The target is a FAM72 protein (FAM72A/FAM72B) from the mussel Mytilus, and the sequence used here may cover just one domain of it.

Target sequence: MESDDTFKKQTEIGPQYSNEPVFTLQCNQCESTVCRRGMSAVLLANAEVQLFSTDCPEICDVATTTNLFLAENCDCWLVNMACINCGNCLGYNVRVPCRDCLSSSNNGHLWMFYVGAVSSYERLNYKGEEVLLWGNLNEDEKKYEQFLKDQDICCR

Starting design, a 68-residue minibinder: MSVEELLEILKEVLKRQGSATLFIDGMTLEEFKELVEELRESEDLKDYEIYTDDSNAENKFYRIIIEN

A model of the two together, with the target as the first chain:
């Protein structure tokens, strides 16, 4: 039995990804922000397929289908992901990964946006001063939440 | 999708690889526990051990591992 500790470690990005830029993603049809935690990625099964991956999309701005379907490039079972505002197909979410995907060294992200479905922008830190990197993302979000509390105690 | 349809997918995955990992988001902890109980009661999975991880339930994110 293999222990699967990757789930508990999703709150920390692997050190090889710490210098990757964080992207904001917007639906290319309606411009709704659908993700603020994007990472440029390629499909594990075919590195020529470019995607954006994330650990957490903007949950209130995306919807998934309930029916699983088999991926074209591996034995993973997926659900479709769509923009809530306009219905545009944005990508997919991995529900049942295949053994190869589970055993491979990767960033651990389960949400994928098609590069052609979104517009992407490098995200700046909460001060707006520099490009935000994945190694600093969780700390930057904590500082932003504290910044909001200091200015508006009703905004929670 | 029904639990019956999910079970058919899990059976195929288990036949192919001997184990399955299922990620779930968006359900309450109570709904997750009901799903797990339904899976544990299934004749289709009676020969497998089912492990669950609800440590991220605050974000409604769960994992189920099924193996021999």
């Amino acid at each position: 039995m293999e222990s699967d500790d990757t789930f508990k470690k999703q709150t920390e990005i692997g050190p090889q990804y710490s210098n990757e830029p964080v992207f904001t993603l917007q639906c290319n049809q309606c411009e709704s922000t659908v993700c603020r935690r994007g990472m440029s990625a390629v499909l594990l099964a075919n590195a020529e397929v470019q995607l954006f991956s994330t650990d957490c999309p903007e949950i209130c701005d995306v919807a998934t289908t309930t029916n699983l379907f088999l991926a074209e490039n591996c034995d993973c079972w997926l659900v479709n992901m769509a923009c809530i505002n306009c219905g545009n197909c944005l990508g997919y979410n991995v529900r049942v990964p295949c053994r190869d995907c589970l055993s491979s060294s990767n960033n651990g992200h389960l949400w994928m946006f098609y590069v052609g479905a979104v517009s992407s922008y490098e995200r700046l830190n909460y001060k707006g001063e520099e490009v935000l990197l994945w190694g600093n993302l969780n700390e930057d979000e904590k500082k932003y939440e504290q910044f909001l509390k200091d200015q508006d105690i009703c905004c929670r | 999708m029904s639990v019956e349809e999910l079970l058919e997918i899990l059976k195929e995955v288990l036949k192919r690889q001997g184990s399955a990992t299922l990620f779930i988001d968006g359900m309450t902890l109570e709904e997750f526990k009901e799903l797990v109980e339904e899976l544990r009661e299934s004749e289709d999975l009676k020969d497998y051990e089912i492990y669950t991880d609800d440590s991220n339930a605050e974000n409604k994110f769960y994992r189920i591992i099924i193996e021999n």

The site centers on a target strand that includes Arg95 and Val96, with Phe7, Leu68, Asp75, Trp77, Arg99, Leu110 and Trp111 around it. The binder meets it with its first helix and a small sheet. All structures and binding outcomes here are computed, and none has been measured. Each candidate makes one swap in the working design, the best so far, and is compared with it.

What does Phe23→Tyr do in the binder's first strand?

Result: The candidate scores level with the starting design, which remains the working design. Both rings lie against the target's Phe7, Pro97 and Leu110, and the backbone still hydrogen-bonds to that of Arg95. Binder Arg63 gains a hydrogen bond to target Thr6, but neither that nor the new hydroxyl brings an evident benefit.

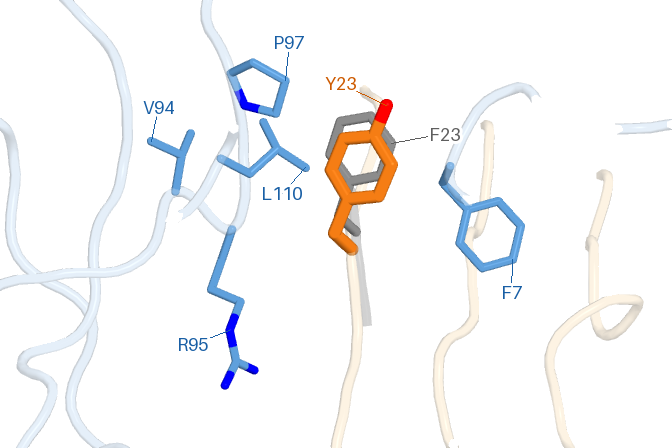
Phe23→Tyr, with the old side chain in gray, the new one in orange, and target residues including Phe7, Arg95, Pro97 and Leu110 in blue. The close-ups each come from a single predicted structure, whose polar contacts are dashed; only those that persist from model to model count as bonds in the text.

How does Gln17→Trp, at the end of the first helix, compare?

Result: The swap is computed to be unfavorable and is dropped. Glutamine touches the target's Arg99 and hydrogen-bonds to it through both backbone and side chain. Tryptophan spreads over Asp75, Cys98 and Arg99 but loses those bonds, and binder Arg16 no longer nestles against Asp75. The broader contact probably cannot replace a well-placed amide.

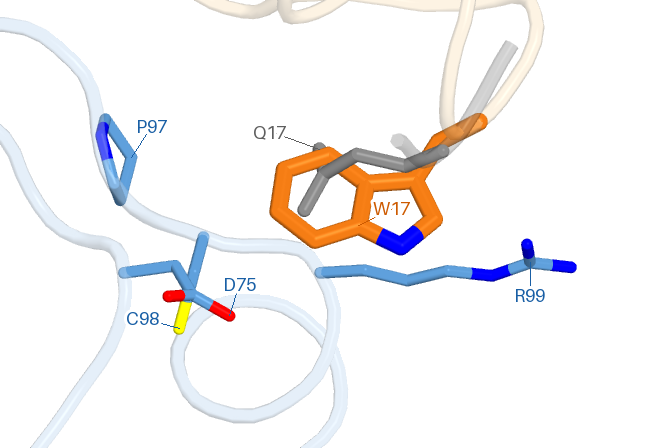
Gln17→Trp beside target Asp75, Pro97, Cys98 and Arg99.

What follows from Asp25→Tyr, at the end of the first strand?

Result: The modelled interface improves, and this candidate becomes the working design. Aspartate forms a salt bridge with the target's Arg95 and touches Trp111. Tyrosine gives up the charge pairing and lies against Asn93, Arg95 and Trp111, while binder Leu22 eases away from Arg95. An arginine's flat head and long stem can both support a ring, which may be worth more here than a salt bridge.

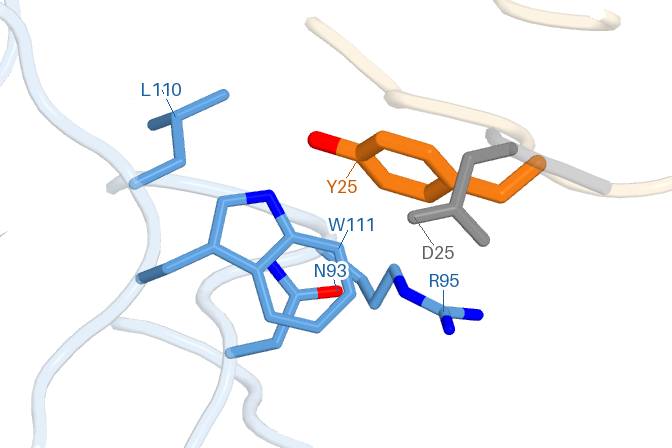
Asp25→Tyr with target Asn93, Arg95, Leu110 and Trp111.

What about Gly18→Asp, in the loop after the first helix?

Result: This candidate is expected to be a weaker binder, so glycine stays. Either residue only grazes the target's Arg99, and aspartate forms no salt bridge with it. However, binder Val13 loses contact with target Val96, and Gln17 loses the bond from its backbone to Arg99. Glycine allows backbone angles that other residues resist, so replacing it may distort the turn that positions these neighbors.

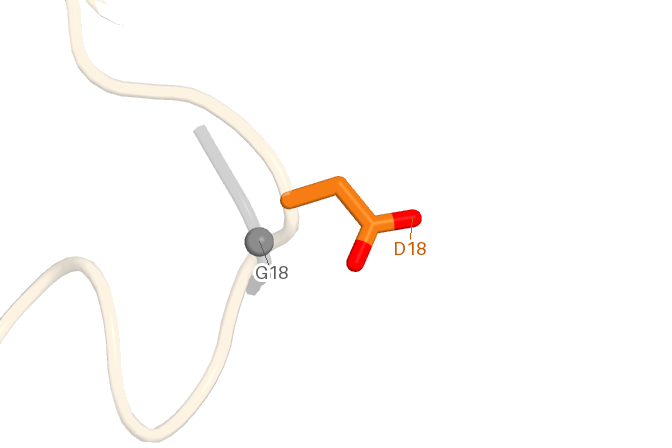
Gly18→Asp, with no target residue close enough to be drawn.

How does the design respond to Phe61→Glu in the third strand?

Result: It is more likely to bind, by the model, and Glu61 joins Tyr25 in the working design. Phenylalanine rests against the target's Phe7, whereas glutamate makes only glancing contact with Phe7 and Cys56. The contacts do not explain the gain, though they do show that this ring is dispensable.

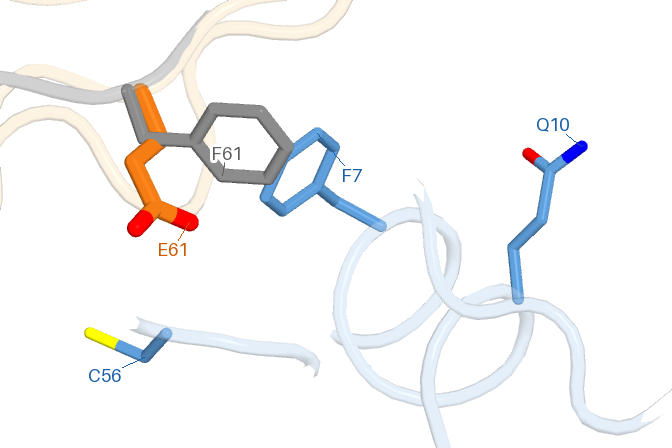
Phe61→Glu near target Phe7, Gln10 and Cys56.

What happens with Thr52→Ala in the second strand?

Result: The candidate scores above the working design and replaces it. Neither residue keeps any lasting contact with the target. Elsewhere, binder Phe23 now reaches target Gln10, Tyr25 reaches Phe7, and Ser55 reaches Thr6. The effect looks indirect: a smaller side chain may let the sheet settle more closely against the target's N-terminal segment.

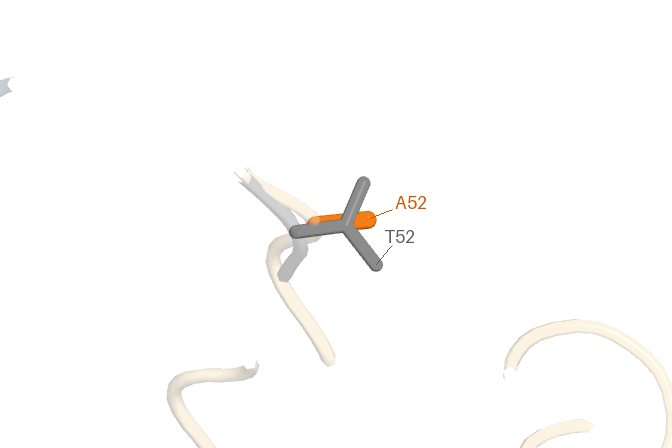
Thr52→Ala, with no target residue near enough to appear.

Where does Ile9→Val, in the first helix, leave the design?

Result: Predicted binding is essentially unchanged, and isoleucine is kept. Both side chains sit against the target's Leu68 and Trp77. Valine is one carbon smaller but similarly branched and nonpolar, which seems sufficient for this hydrophobic patch.

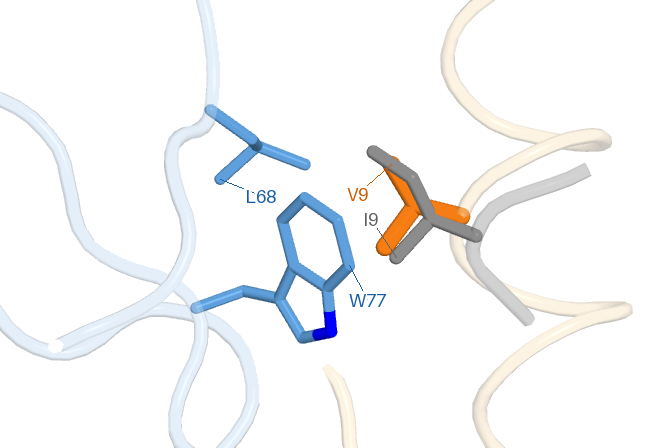
Ile9→Val against target Leu68 and Trp77.

What is the effect of Ser19→Tyr at the start of the first strand?

Result: The swap is computed to be neutral and is not carried forward. Serine just brushes the target's Arg99, while tyrosine leans on both Arg99 and the target's Met1. Binder Arg63 also gains a hydrogen bond to the backbone of target Thr6. Extra contact at this edge of the site apparently adds little.

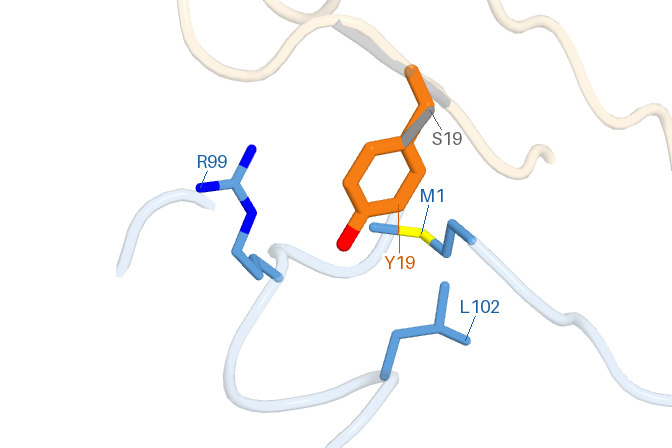
Ser19→Tyr with target Met1, Arg99 and Leu102.

Back at the end of the first helix, how does Gln17→Tyr fare?

Result: The modelled interface deteriorates, so Gln17 remains. Tyrosine keeps the bond from its own backbone to the target's Arg99 and adds one to Asp75, but loses glutamine's side-chain bond to the Arg99 backbone. Farther away, binder Phe23 parts from target Phe7 and Leu102, and Tyr25 from Phe7. Tryptophan lacks the same side-chain bond, suggesting that it helps seat the binder.

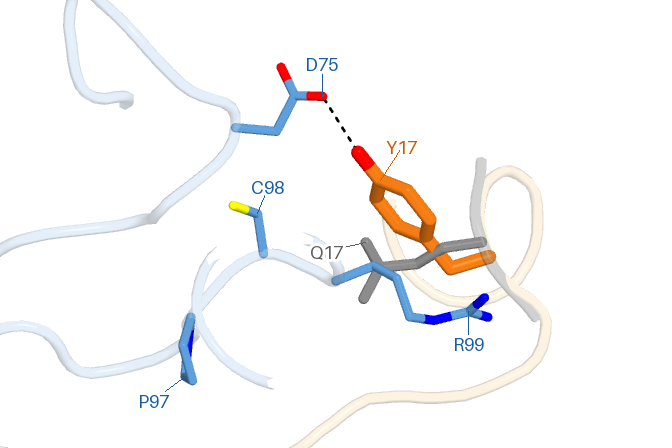
Gln17→Tyr among target Asp75, Pro97, Cys98 and Arg99.

What comes of Met1→Ile at the binder's N-terminus?

Result: The two designs score about the same, and methionine stays. It touches the target's Asn67 and Leu68, while the shorter isoleucine reaches only Leu68. Binder Arg63 picks up a hydrogen bond to the backbone of target Thr6. The Asn67 contact seems to matter little, as is plausible at a mobile chain end.

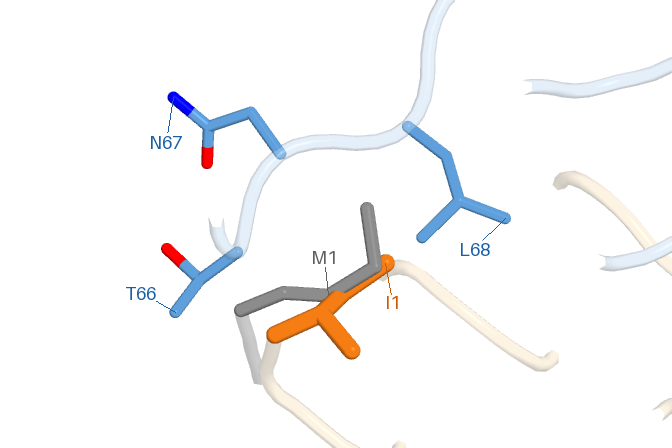
Met1→Ile in the binder, beside target Thr66, Asn67 and Leu68.

What does the model make of Leu22→Ser in the first strand?

Result: It finds the candidate less likely to bind, and leucine is retained. Both residues merely skim the target's Arg95 and Val96, but with serine, binder Val13 loses target Val96, and Phe23 loses Phe7 and Gln10. Leucine may brace the binder's strand against its helix, a job that a small polar side chain would do poorly.

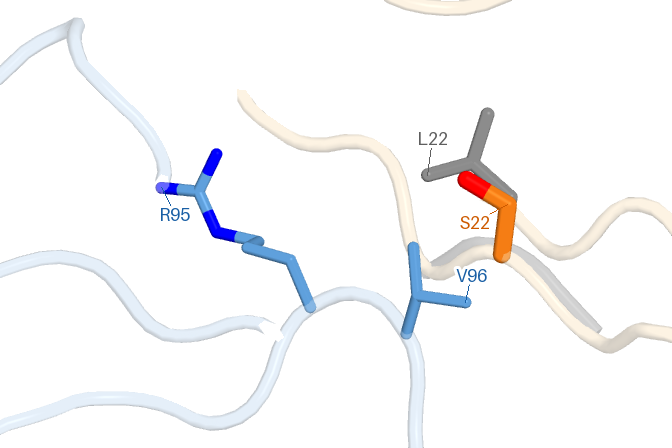
Leu22→Ser near target Arg95 and Val96.

How does Tyr25→Phe play out at the end of that strand?

Result: The candidate is expected to bind about as well, so the working design keeps tyrosine. Phenylalanine preserves the contacts with the target's Phe7, Arg95 and Trp111 and adds Asn93 and Leu110. Since removing the hydroxyl has no clear cost, the ring is probably what counts.

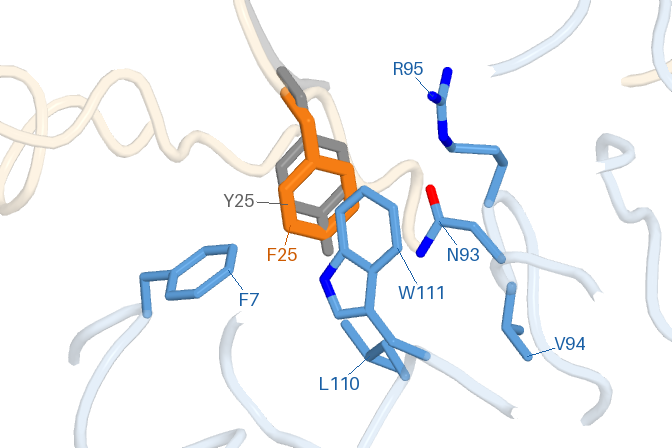
Tyr25→Phe amid target Phe7, Asn93, Arg95, Leu110 and Trp111.

And Tyr25→Asp, which restores the starting residue alongside Ala52 and Glu61?

Result: This reversal scores below the working design and is set aside. Aspartate holds on to the target's Trp111 but lets go of Phe7 and Arg95, and the original salt bridge does not return. Binder Phe23 also loses target Gln10, Ser55 loses Thr6, and Arg63 loses a hydrogen bond to the Asp5 backbone. A ring at position 25 thus appears to support the surrounding interface too.

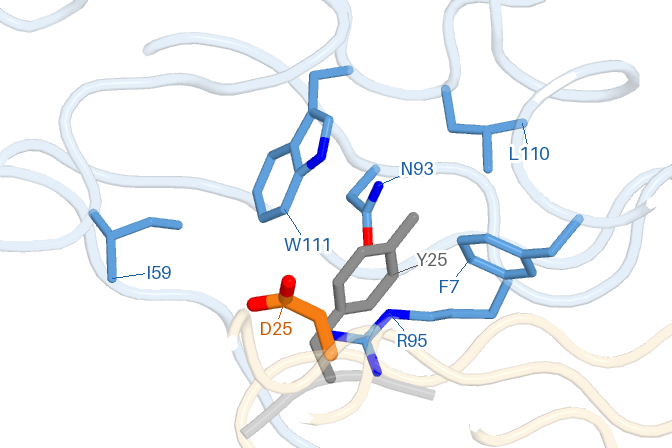
Tyr25→Asp with target residues including Phe7, Asn93, Arg95 and Trp111.

What does Met1→Gln do at the start of the binder chain?

Result: The modelled interface is neither better nor worse overall, and Met1 is kept. Glutamine gives up methionine's hold on the target's Asn67 and Leu68 and only brushes Thr66 and Asn67. With both a polar and a branched nonpolar replacement tolerated, this side chain seems to contribute little.

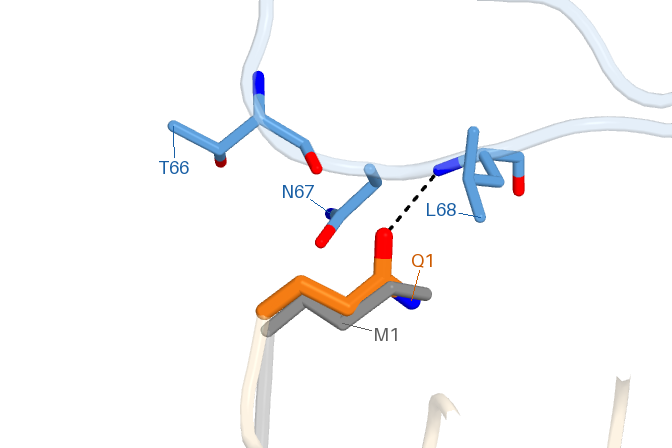
Met1→Gln in the binder, next to target Thr66, Asn67 and Leu68.

How does Phe23→Leu, in the first strand, turn out?

Result: The candidate is expected to be a weaker binder, and phenylalanine stays. Leucine keeps the backbone hydrogen bond to the target's Arg95 and still touches Arg95, Pro97 and Leu110, but misses Phe7, Gln10 and Leu102. Binder Tyr25 also slips off target Phe7, and Asp53 loses its hydrogen bond to that residue's backbone. Because tyrosine is tolerated here, the position probably needs the reach of a ring as well as hydrophobicity.

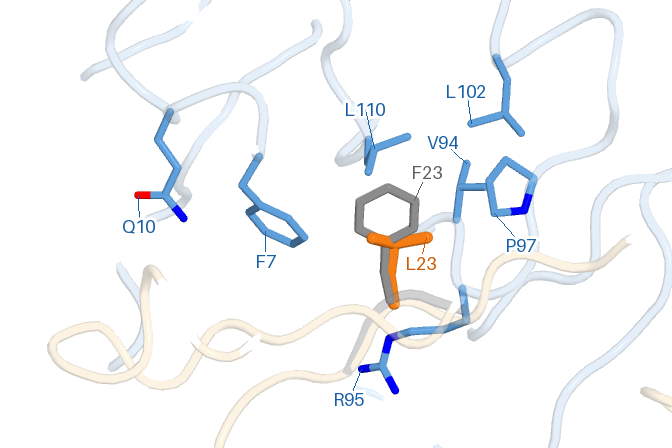
Phe23→Leu surrounded by target Phe7, Gln10, Arg95, Pro97, Leu102 and Leu110.

What happens when Ser19→Arg is tried at the start of that strand?

Result: The swap is computed to make little difference and is not adopted. Arginine makes only slight contact with the target's Met1 and Arg99, and binder Phe23 loses touch with target Leu102. Small, aromatic and positively charged residues all perform alike here, as would suit an exposed position.

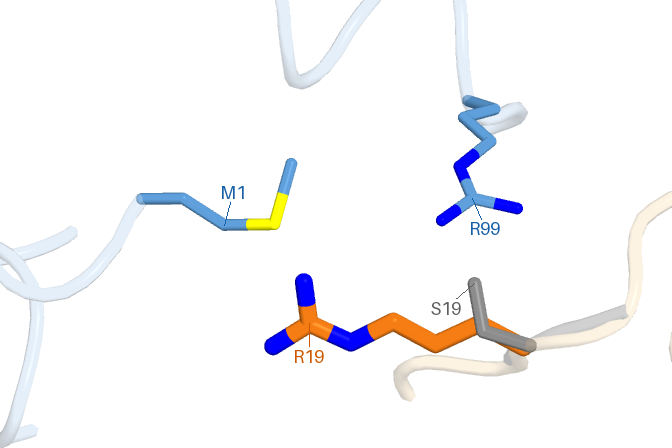
Ser19→Arg near target Met1 and Arg99.

What is the outcome of Leu6→Met in the first helix?

Result: By the model, the candidate is about as likely to bind as before, and leucine remains. It only grazes the target's Leu68, and methionine makes no lasting contact at all, so there is little interface here to lose.

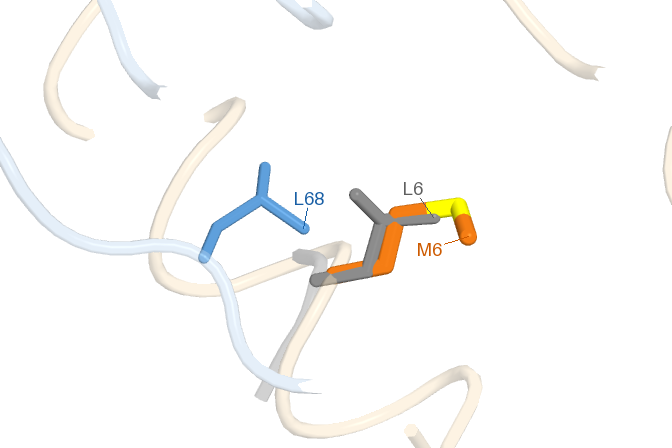
Leu6→Met near target Leu68.

The best design overall carries Asp25→Tyr/Thr52→Ala/Phe61→Glu. It scores far above the starting design, and its interface is predicted with confidence.

Final design: MSVEELLEILKEVLKRQGSATLFIYGMTLEEFKELVEELRESEDLKDYEIYADDSNAENKEYRIIIEN

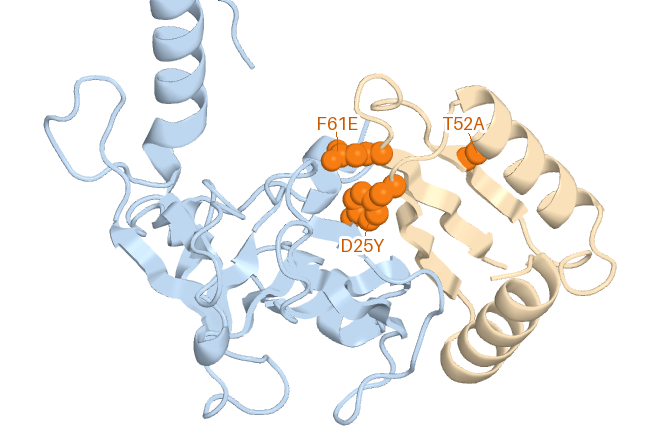
The final complex, with the target in pale blue, the binder in pale orange, and the side chains that differ from the start as orange spheres.

For this target, the predictions favor a binder strand that hydrogen-bonds to the backbone of target Arg95 and presents aromatic rings at positions 23 and 25. The first covers target Phe7, Pro97 and Leu110, and the second lies against Phe7, Arg95 and Trp111. Phenylalanine or tyrosine serves at either position, while leucine at 23 and aspartate at 25 are best avoided.

Along the binder's helix, the model favors Gln17, hydrogen-bonded to target Arg99, over a bulky aromatic. Isoleucine or valine at position 9 suits target Leu68 and Trp77. Val13 against target Val96 and the salt bridge from Arg16 to target Asp75 persist in the final design, though neither is tested by a swap. The same goes for Asp53, Ser55 and Arg63, which meet the target's N-terminal segment.

Residues with little direct contact also shape the predictions, which favor Gly18 over aspartate, Leu22 over serine, Ala52 over threonine and Glu61 over phenylalanine. Binder positions 1, 6 and 19 tolerate the swaps tried but show no computed gain from them.